# Substitutions in a minibinder against a fibronectin type III domain-containing protein

A tryptophan on a loop is the landmark of this site on a fibronectin type III domain-containing protein from Lactobacillales. Beside it lie strands bearing hydrophobic side chains, bordered by largely polar loops.

Target sequence: MLHPAKPQNVTGVINGDGSVTINWDKVEGALAYLTHYGDANQGAPSELKYMGYSETNSWTLAAENVPELQTGDFIIVTVQTYNIKAPSDIATEVEKAAYLHDGPFTGSAWSTAVTLTKE

Starting 90-residue minibinder: SEEEERERLKEEIAEMLEELIELFNEVFGDDPAAQAGGSNPLADSFFYFMLYMELAVENAEEIPLEALRRIHKKYIEAFKYYKKILEELQ

All structures and outcomes here are computed, and none is measured in an experiment. Each step is compared with the template, the best design so far, and its substitutions are carried forward only if they improve on it.

## Step 1: p.Phe49Leu and p.Asn59Ile

This pair is computed to be unfavorable. In the template's second helix, Asn59 rests on target Phe74, while binder Phe49 has no steady partner. The variant cannot be placed with confidence, so contacts offer no explanation.

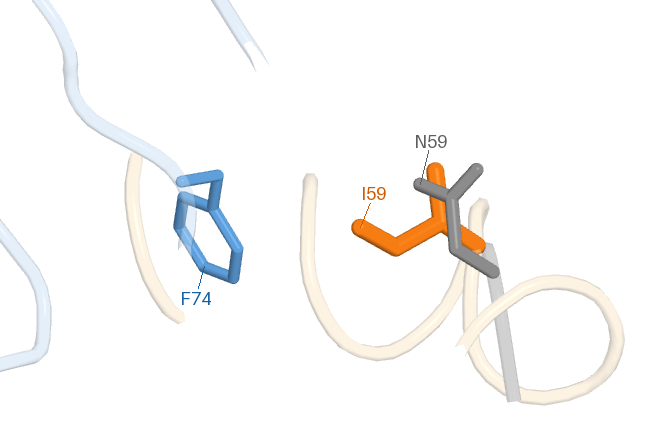
Binder p.Asn59Ile beside target Phe74, with the old side chain gray, the new one orange and target residues blue. Here and below, any dashes link polar atoms that lie close in one sampled model; the description keeps to bonds found in a majority of the models.

## Step 2: p.Leu55Ile and p.Tyr81Ile

These substitutions are predicted to be neutral, and the template stays. Binder Ile55 covers target Phe74, Ile76 and Thr115 as leucine does, and binder Ile81 keeps the tyrosine's contact with target Pro45. Similar nonpolar packing probably explains the similar result.

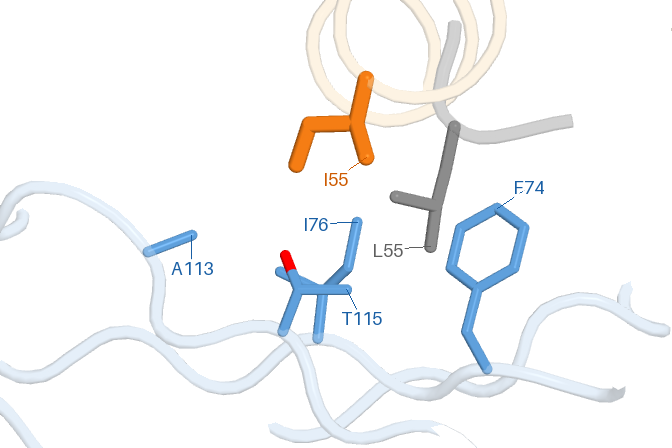
Binder p.Leu55Ile with target Phe74, Ile76, Ala113 and Thr115.

## Step 3: p.Ala36Pro and p.Ile71Lys

The variant is far more likely to bind, by the model, and becomes the template. In the binder's third helix, Ile71 only grazes target Phe74. Lysine lies against that ring, hydrogen-bonds to target Asn41 and the Gly72 backbone, and forms a salt bridge with target Asp73. Its hydrocarbon stem and charged tip seem suited to this border between nonpolar and polar surface. Binder Pro36 has less contact with target Trp110 than alanine does, but may stiffen its loop, so either substitution could contribute.

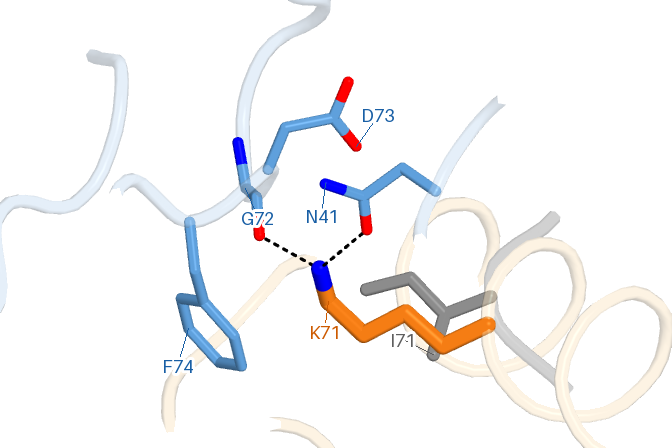
Binder p.Ile71Lys with target Asn41, Gly72, Asp73 and Phe74.

## Step 4: p.Asp44Leu and p.Leu51Phe

Together these are predicted to be strongly deleterious. Binder Asp44 pairs with target Lys49 and hydrogen-bonds to target His101, while binder Leu51 sits on target Ile76. No reliable complex emerges, but leucine cannot supply those polar bonds, and phenylalanine may crowd the strand.

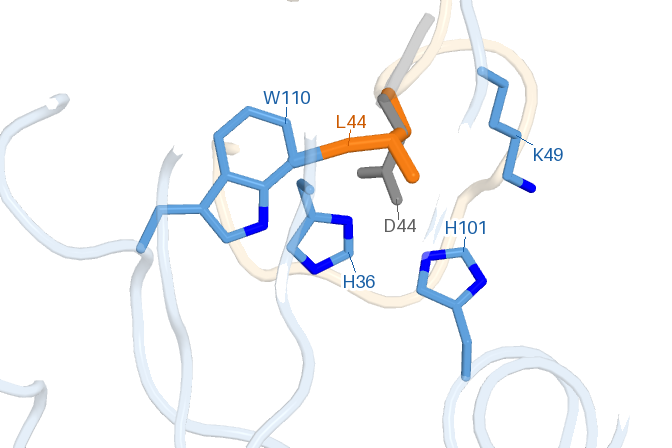
Binder p.Asp44Leu among target His36, Lys49, His101 and Trp110.

## Step 5: p.Tyr48Met and p.Ala67Arg

The model makes this variant less likely to bind. Methionine covers much the same surface as binder Tyr48 but loses its hydrogen bonds to the target backbone at Gly38 and Ile76. Binder Arg67 trades alanine's contact with target Gly72 for bonds to target Gln70 and Asp73, while binder Arg70 loses contacts on that edge. The missing hydroxyl or competition between arginines could be responsible.

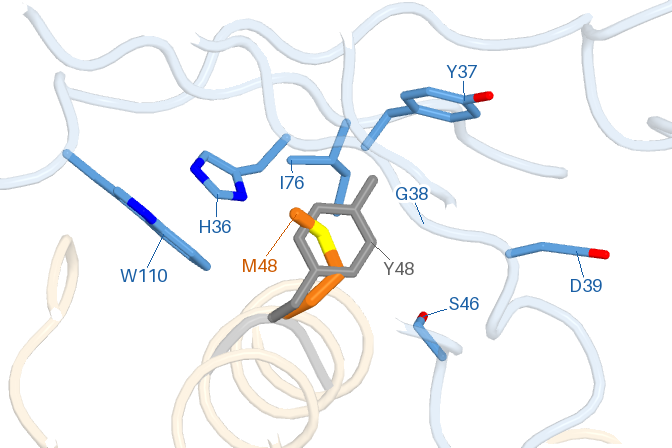
Binder p.Tyr48Met with target His36, Tyr37, Gly38, Ile76 and Trp110.

## Step 6: p.Arg70Asn and p.Tyr81Thr

This combination is computed to be highly unfavorable. Binder Arg70 reaches the target's Gln70, Thr71 backbone and Asp73 carboxylate, and binder Tyr81 covers target Pro45 and Ser46. Neither replacement holds a steady contact, which suggests that both are too short.

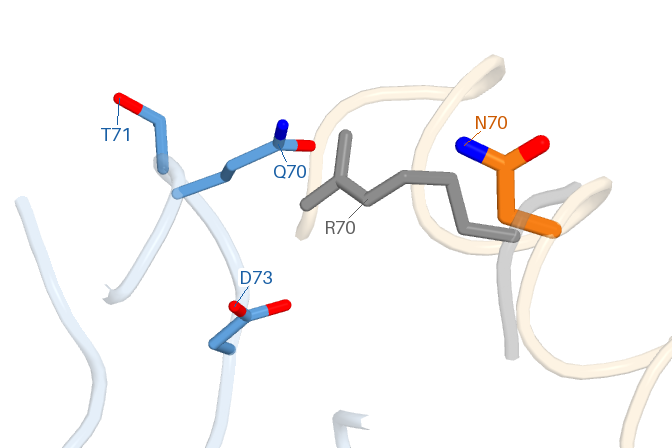
Binder p.Arg70Asn with target Gln70, Thr71 and Asp73.

## Step 7: p.Tyr48Met and p.Tyr81Glu

The prediction is strongly deleterious, with no dependable placement of the binder. Methionine again removes the hydroxyl of binder Tyr48, and glutamate would bring a charge to where binder Tyr81 meets the nonpolar ring of target Pro45. Both are plausible costs.

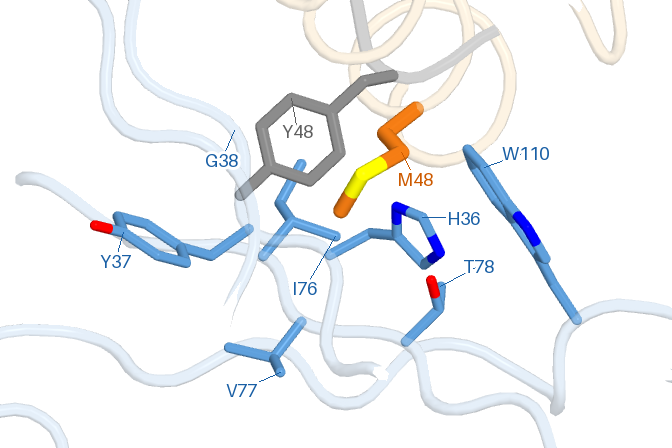
Binder p.Tyr48Met near target Gly38, Ile76, Thr78 and Trp110.

## Step 8: p.Gly37Pro and p.Ala56Leu

By the model, binding becomes far less likely. Binder Pro37 meets target Trp110, and binder Leu56 makes fuller contact with target Phe74 than alanine does. However, the backbone hydrogen bond from binder Gly37 to target Gln80 disappears. Proline lacks an amide hydrogen and restricts the backbone, which may outweigh the added packing.

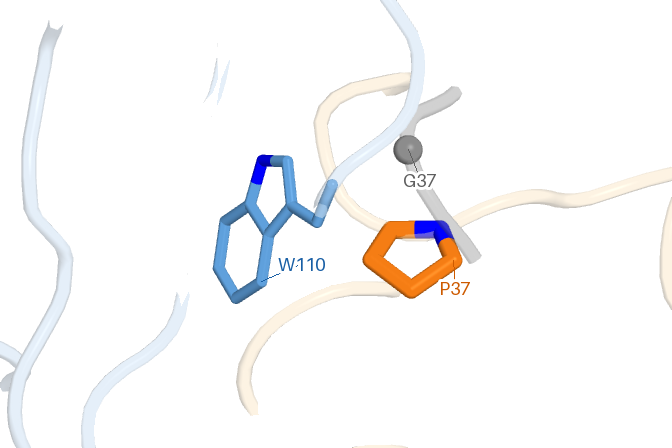
Binder p.Gly37Pro near target Trp110, with the old binder laid onto the new pose.

## Step 9: p.Ser39Glu and p.Ile63Val

These loop substitutions are computed to be very unfavorable. In the template, Ser39 just brushes target His101, and binder Ile63 lies against target Gly72 and Phe74. The variant's position is uncertain, and these modest contacts do not explain so large an effect.

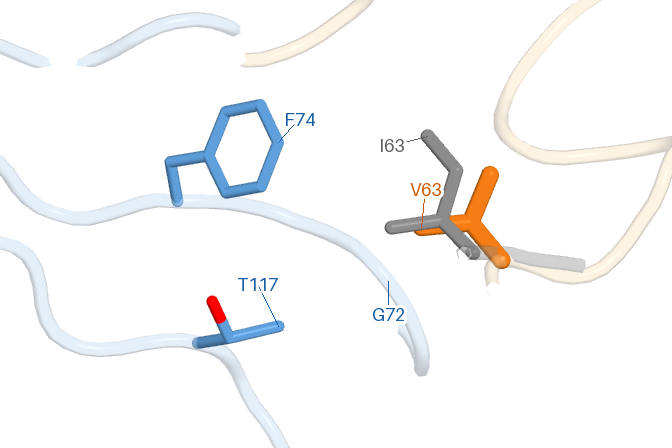
Binder p.Ile63Val with target Gly72, Phe74 and Thr117.

## Step 10: p.Pro36Ala and p.Gly37Lys

The pair is predicted to be deleterious. Binder Ala36, like proline, only skims target Trp110. Binder Lys37 makes glancing contacts in place of glycine's bond to target Gln80, and binder Asp44 loses target Lys49 and His101. A change in loop shape may be spreading to the neighboring helix.

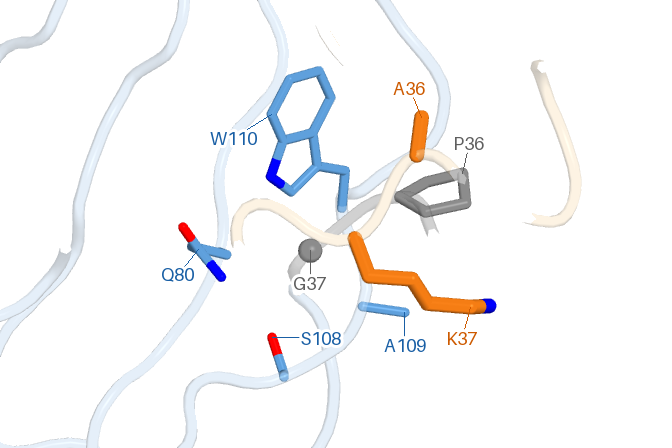
Binder p.Pro36Ala and p.Gly37Lys with target Gln80, Ser108, Ala109 and Trp110.

## Step 11: p.Asp44Ser and p.Leu55Gln

This variant is computed to be highly favorable, and both substitutions join the template. Binder Ser44 replaces aspartate's salt bridge to target Lys49 with a hydrogen bond and gives up target His101 and Trp110. Binder Gln55 preserves leucine's packing on target Phe74, Ile76 and Thr115 while adding a hydrogen bond to the threonine, so an amide appears to suit this partly polar patch.

Elsewhere, binder Leu51 gains target Trp110 and Ala113, although binder Lys71 loses its salt bridge. The helix may be settling more snugly, but neither substitution can take the credit alone.

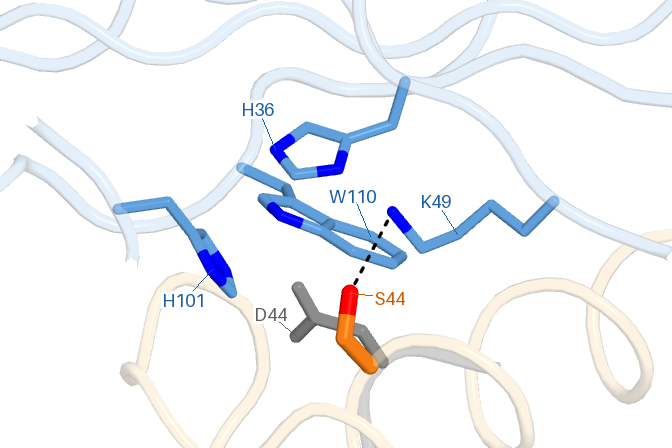
Binder p.Asp44Ser among target His36, Lys49, His101 and Trp110.

## Step 12: p.Tyr48Arg and p.Tyr82Asp

Against the new template, this design is less likely to bind, by the model. Binder Arg48 makes only light contacts where tyrosine packs and bonds to the target backbone, perhaps because its charge sits poorly near target Lys49. Binder Asp82 loses tyrosine's faint contact with target Pro45 and Leu48.

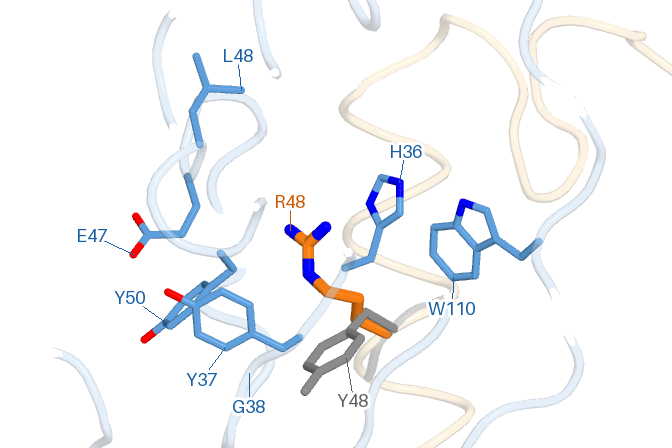
Binder p.Tyr48Arg with target His36, Tyr37, Tyr50 and Trp110.

## Step 13: p.Pro36Leu and p.Lys74Thr

These are predicted to be severely deleterious. Binder Pro36 now rests on target Trp110, and binder Lys74 hydrogen-bonds to the target backbone at Gln42 and Gly43. Threonine probably cannot span that gap, though there is no trustworthy complex to inspect.

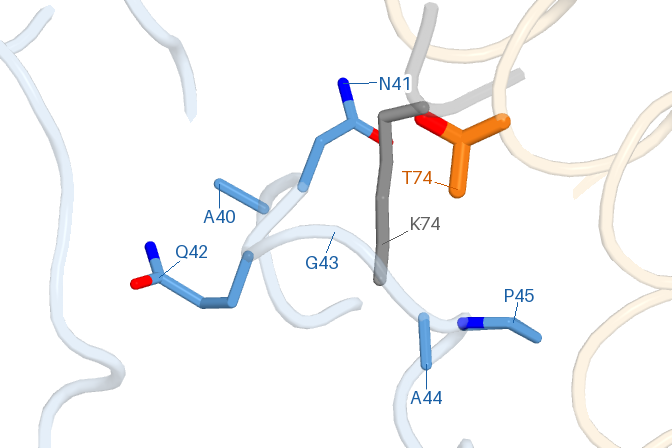
Binder p.Lys74Thr beside the target loop from Ala40 to Pro45.

## Step 14: p.Ile63Ser and p.Tyr81Leu

The computed effect is strongly unfavorable, and the binding mode is unresolved. Binder Ile63 has only marginal contacts in this template, while binder Tyr81 covers target Pro45 and Ser46. Since isoleucine at binder position 81 is tolerated in step 2, losing the ring may not be the whole explanation.

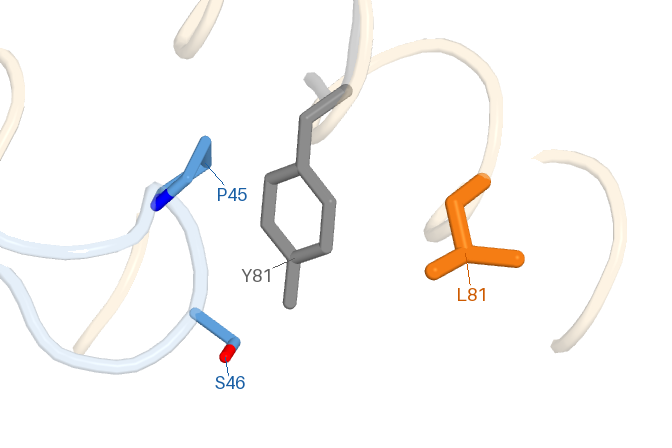
Binder p.Tyr81Leu near target Pro45 and Ser46, with the variant laid onto the earlier design's pose.

## Step 15: p.Pro36Ile and p.Tyr81Phe

Binding is far less likely, according to the model, which finds no convincing arrangement. Phenylalanine retains the ring that meets target Pro45 and Ser46 but lacks the hydroxyl, while isoleucine removes the binder proline next to target Trp110. A looser loop is one possible cause.

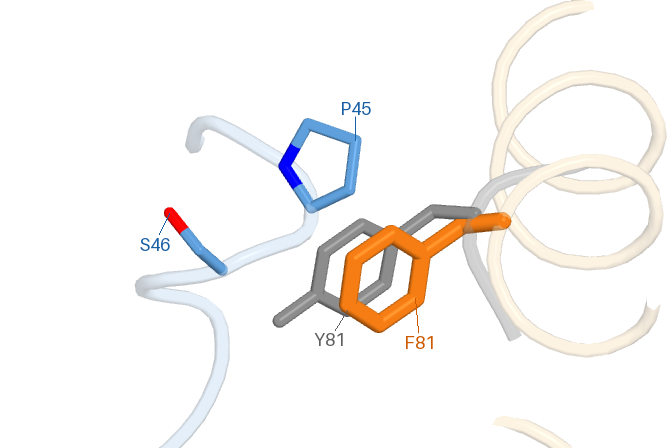
Binder p.Tyr81Phe near target Pro45 and Ser46, superposed on the earlier design's pose.

## Step 16: p.Asn59Tyr and p.Tyr81Ser

This pair is predicted to be highly deleterious. Binder Tyr59 lies on target Phe74 and Thr115, where asparagine hardly reaches, but binder Ser81 lets go of target Pro45 and Ser46. Binder Ser44 and Lys74 each lose a hydrogen bond too, and the new packing apparently cannot compensate.

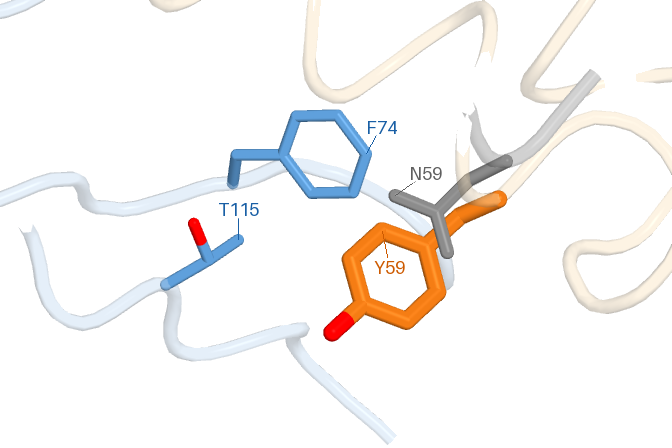
Binder p.Asn59Tyr with target Phe74 and Thr115.

## Step 17: p.Phe47Ile and p.Ala67Met

The result is computed to be very unfavorable. Binder Ile47 still touches target Trp110, and binder Met67 adds target Thr71 to alanine's contact with target Gly72. Yet binder Ser44, Phe49 and Leu51 each lose a contact, suggesting that the second helix shifts, possibly because a branched side chain fits the tryptophan less well than a flat ring.

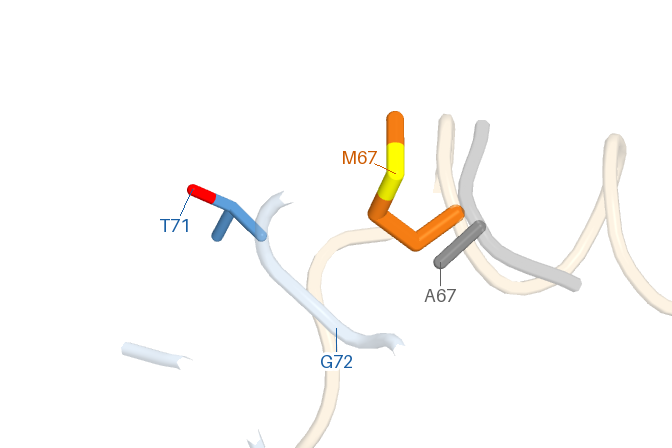
Binder p.Ala67Met with target Thr71 and Gly72.

## Step 18: p.Gly37Leu and p.Phe49Leu

The model rates this variant much less likely to bind. Binder Gly37 bonds to target Gln80, and binder Phe49 now leans on target Leu48, whereas neither new leucine finds a steady partner. Every replacement of this glycine accompanies a decline, hinting that the loop needs its backbone freedom, although none is tested alone.

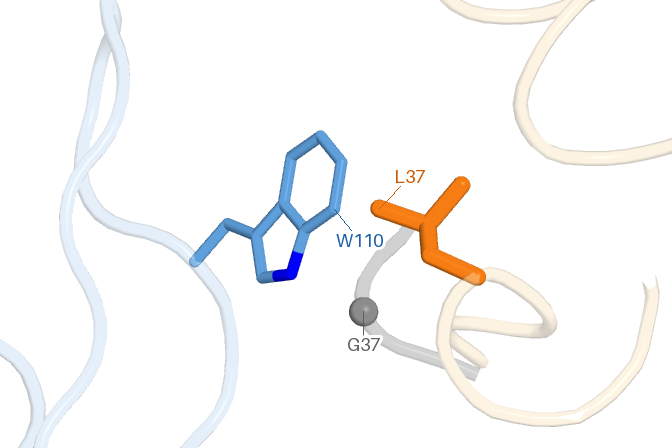
Binder p.Gly37Leu near target Trp110, with the old binder laid onto the new pose.

## Step 19: p.Tyr48Ala and p.Lys74Met

Together these are predicted to be strongly deleterious, leaving no well-defined complex. Alanine removes the ring and hydroxyl that engage target Gly38 and Ile76. Methionine approaches lysine's length but lacks the amine for bonding to target Gln42 and Gly43, so two attachments to the target backbone are probably lost at once.

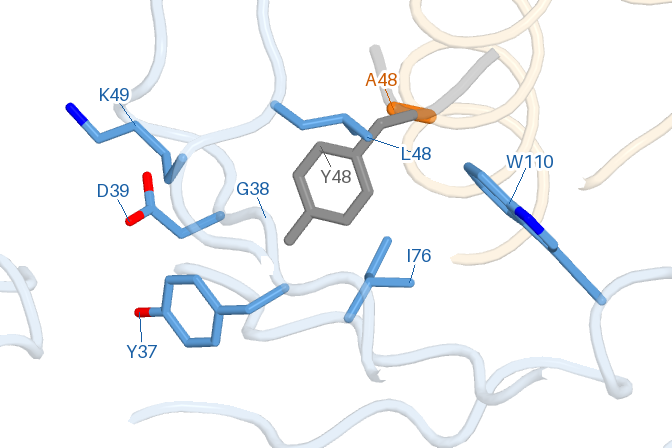
Binder p.Tyr48Ala with target Tyr37, Gly38, Lys49, Ile76 and Trp110.

## The design with p.Ala36Pro, p.Asp44Ser, p.Leu55Gln and p.Ile71Lys

The best design overall is the template from step 11, which is far more likely to bind than the start, by the model, and has a confidently predicted interface.

Final sequence: SEEEERERLKEEIAEMLEELIELFNEVFGDDPAAQPGGSNPLASSFFYFMLYMEQAVENAEEIPLEALRRKHKKYIEAFKYYKKILEELQ

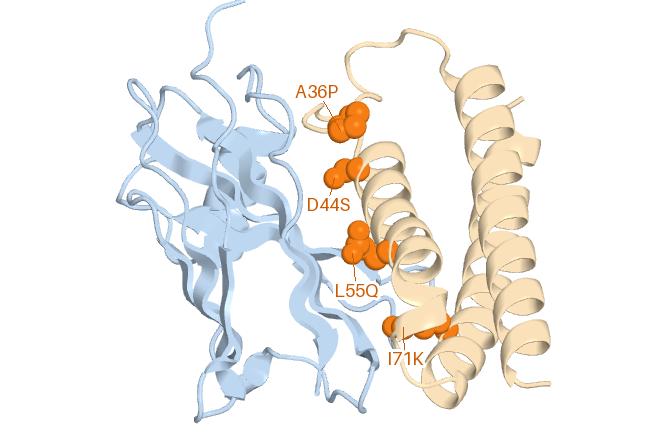
The whole final complex, with the target pale blue, the binder pale orange and side chains that differ from the start as orange spheres.

## What this target wants from a binder

The predictions favor a helix that combines packing with hydrogen bonds across the target strands. Binder Tyr48 and Tyr52 cover target Ile76 and bond to the target backbone, while binder Phe47 and Leu51 meet target Trp110, and binder Phe49 meets target Leu48. Flanking them, the preferred binder pair is uncharged and polar: Ser44 for target Lys49 and Gln55 for target Thr115.

Along the target's polar loops, the model favors long, basic side chains at binder positions 70, 71 and 74, all bonding to backbone, with binder Tyr81 against target Pro45. In the binder loop, it favors Pro36 beside target Trp110 and Gly37 beside target Gln80.

Because the substitutions come in pairs, these preferences remain inferences. They argue against replacing binder Gly37 or Tyr48, shortening the basic side chains, putting a small polar or acidic residue at binder position 81, or adding peripheral bulk at the expense of existing hydrogen bonds.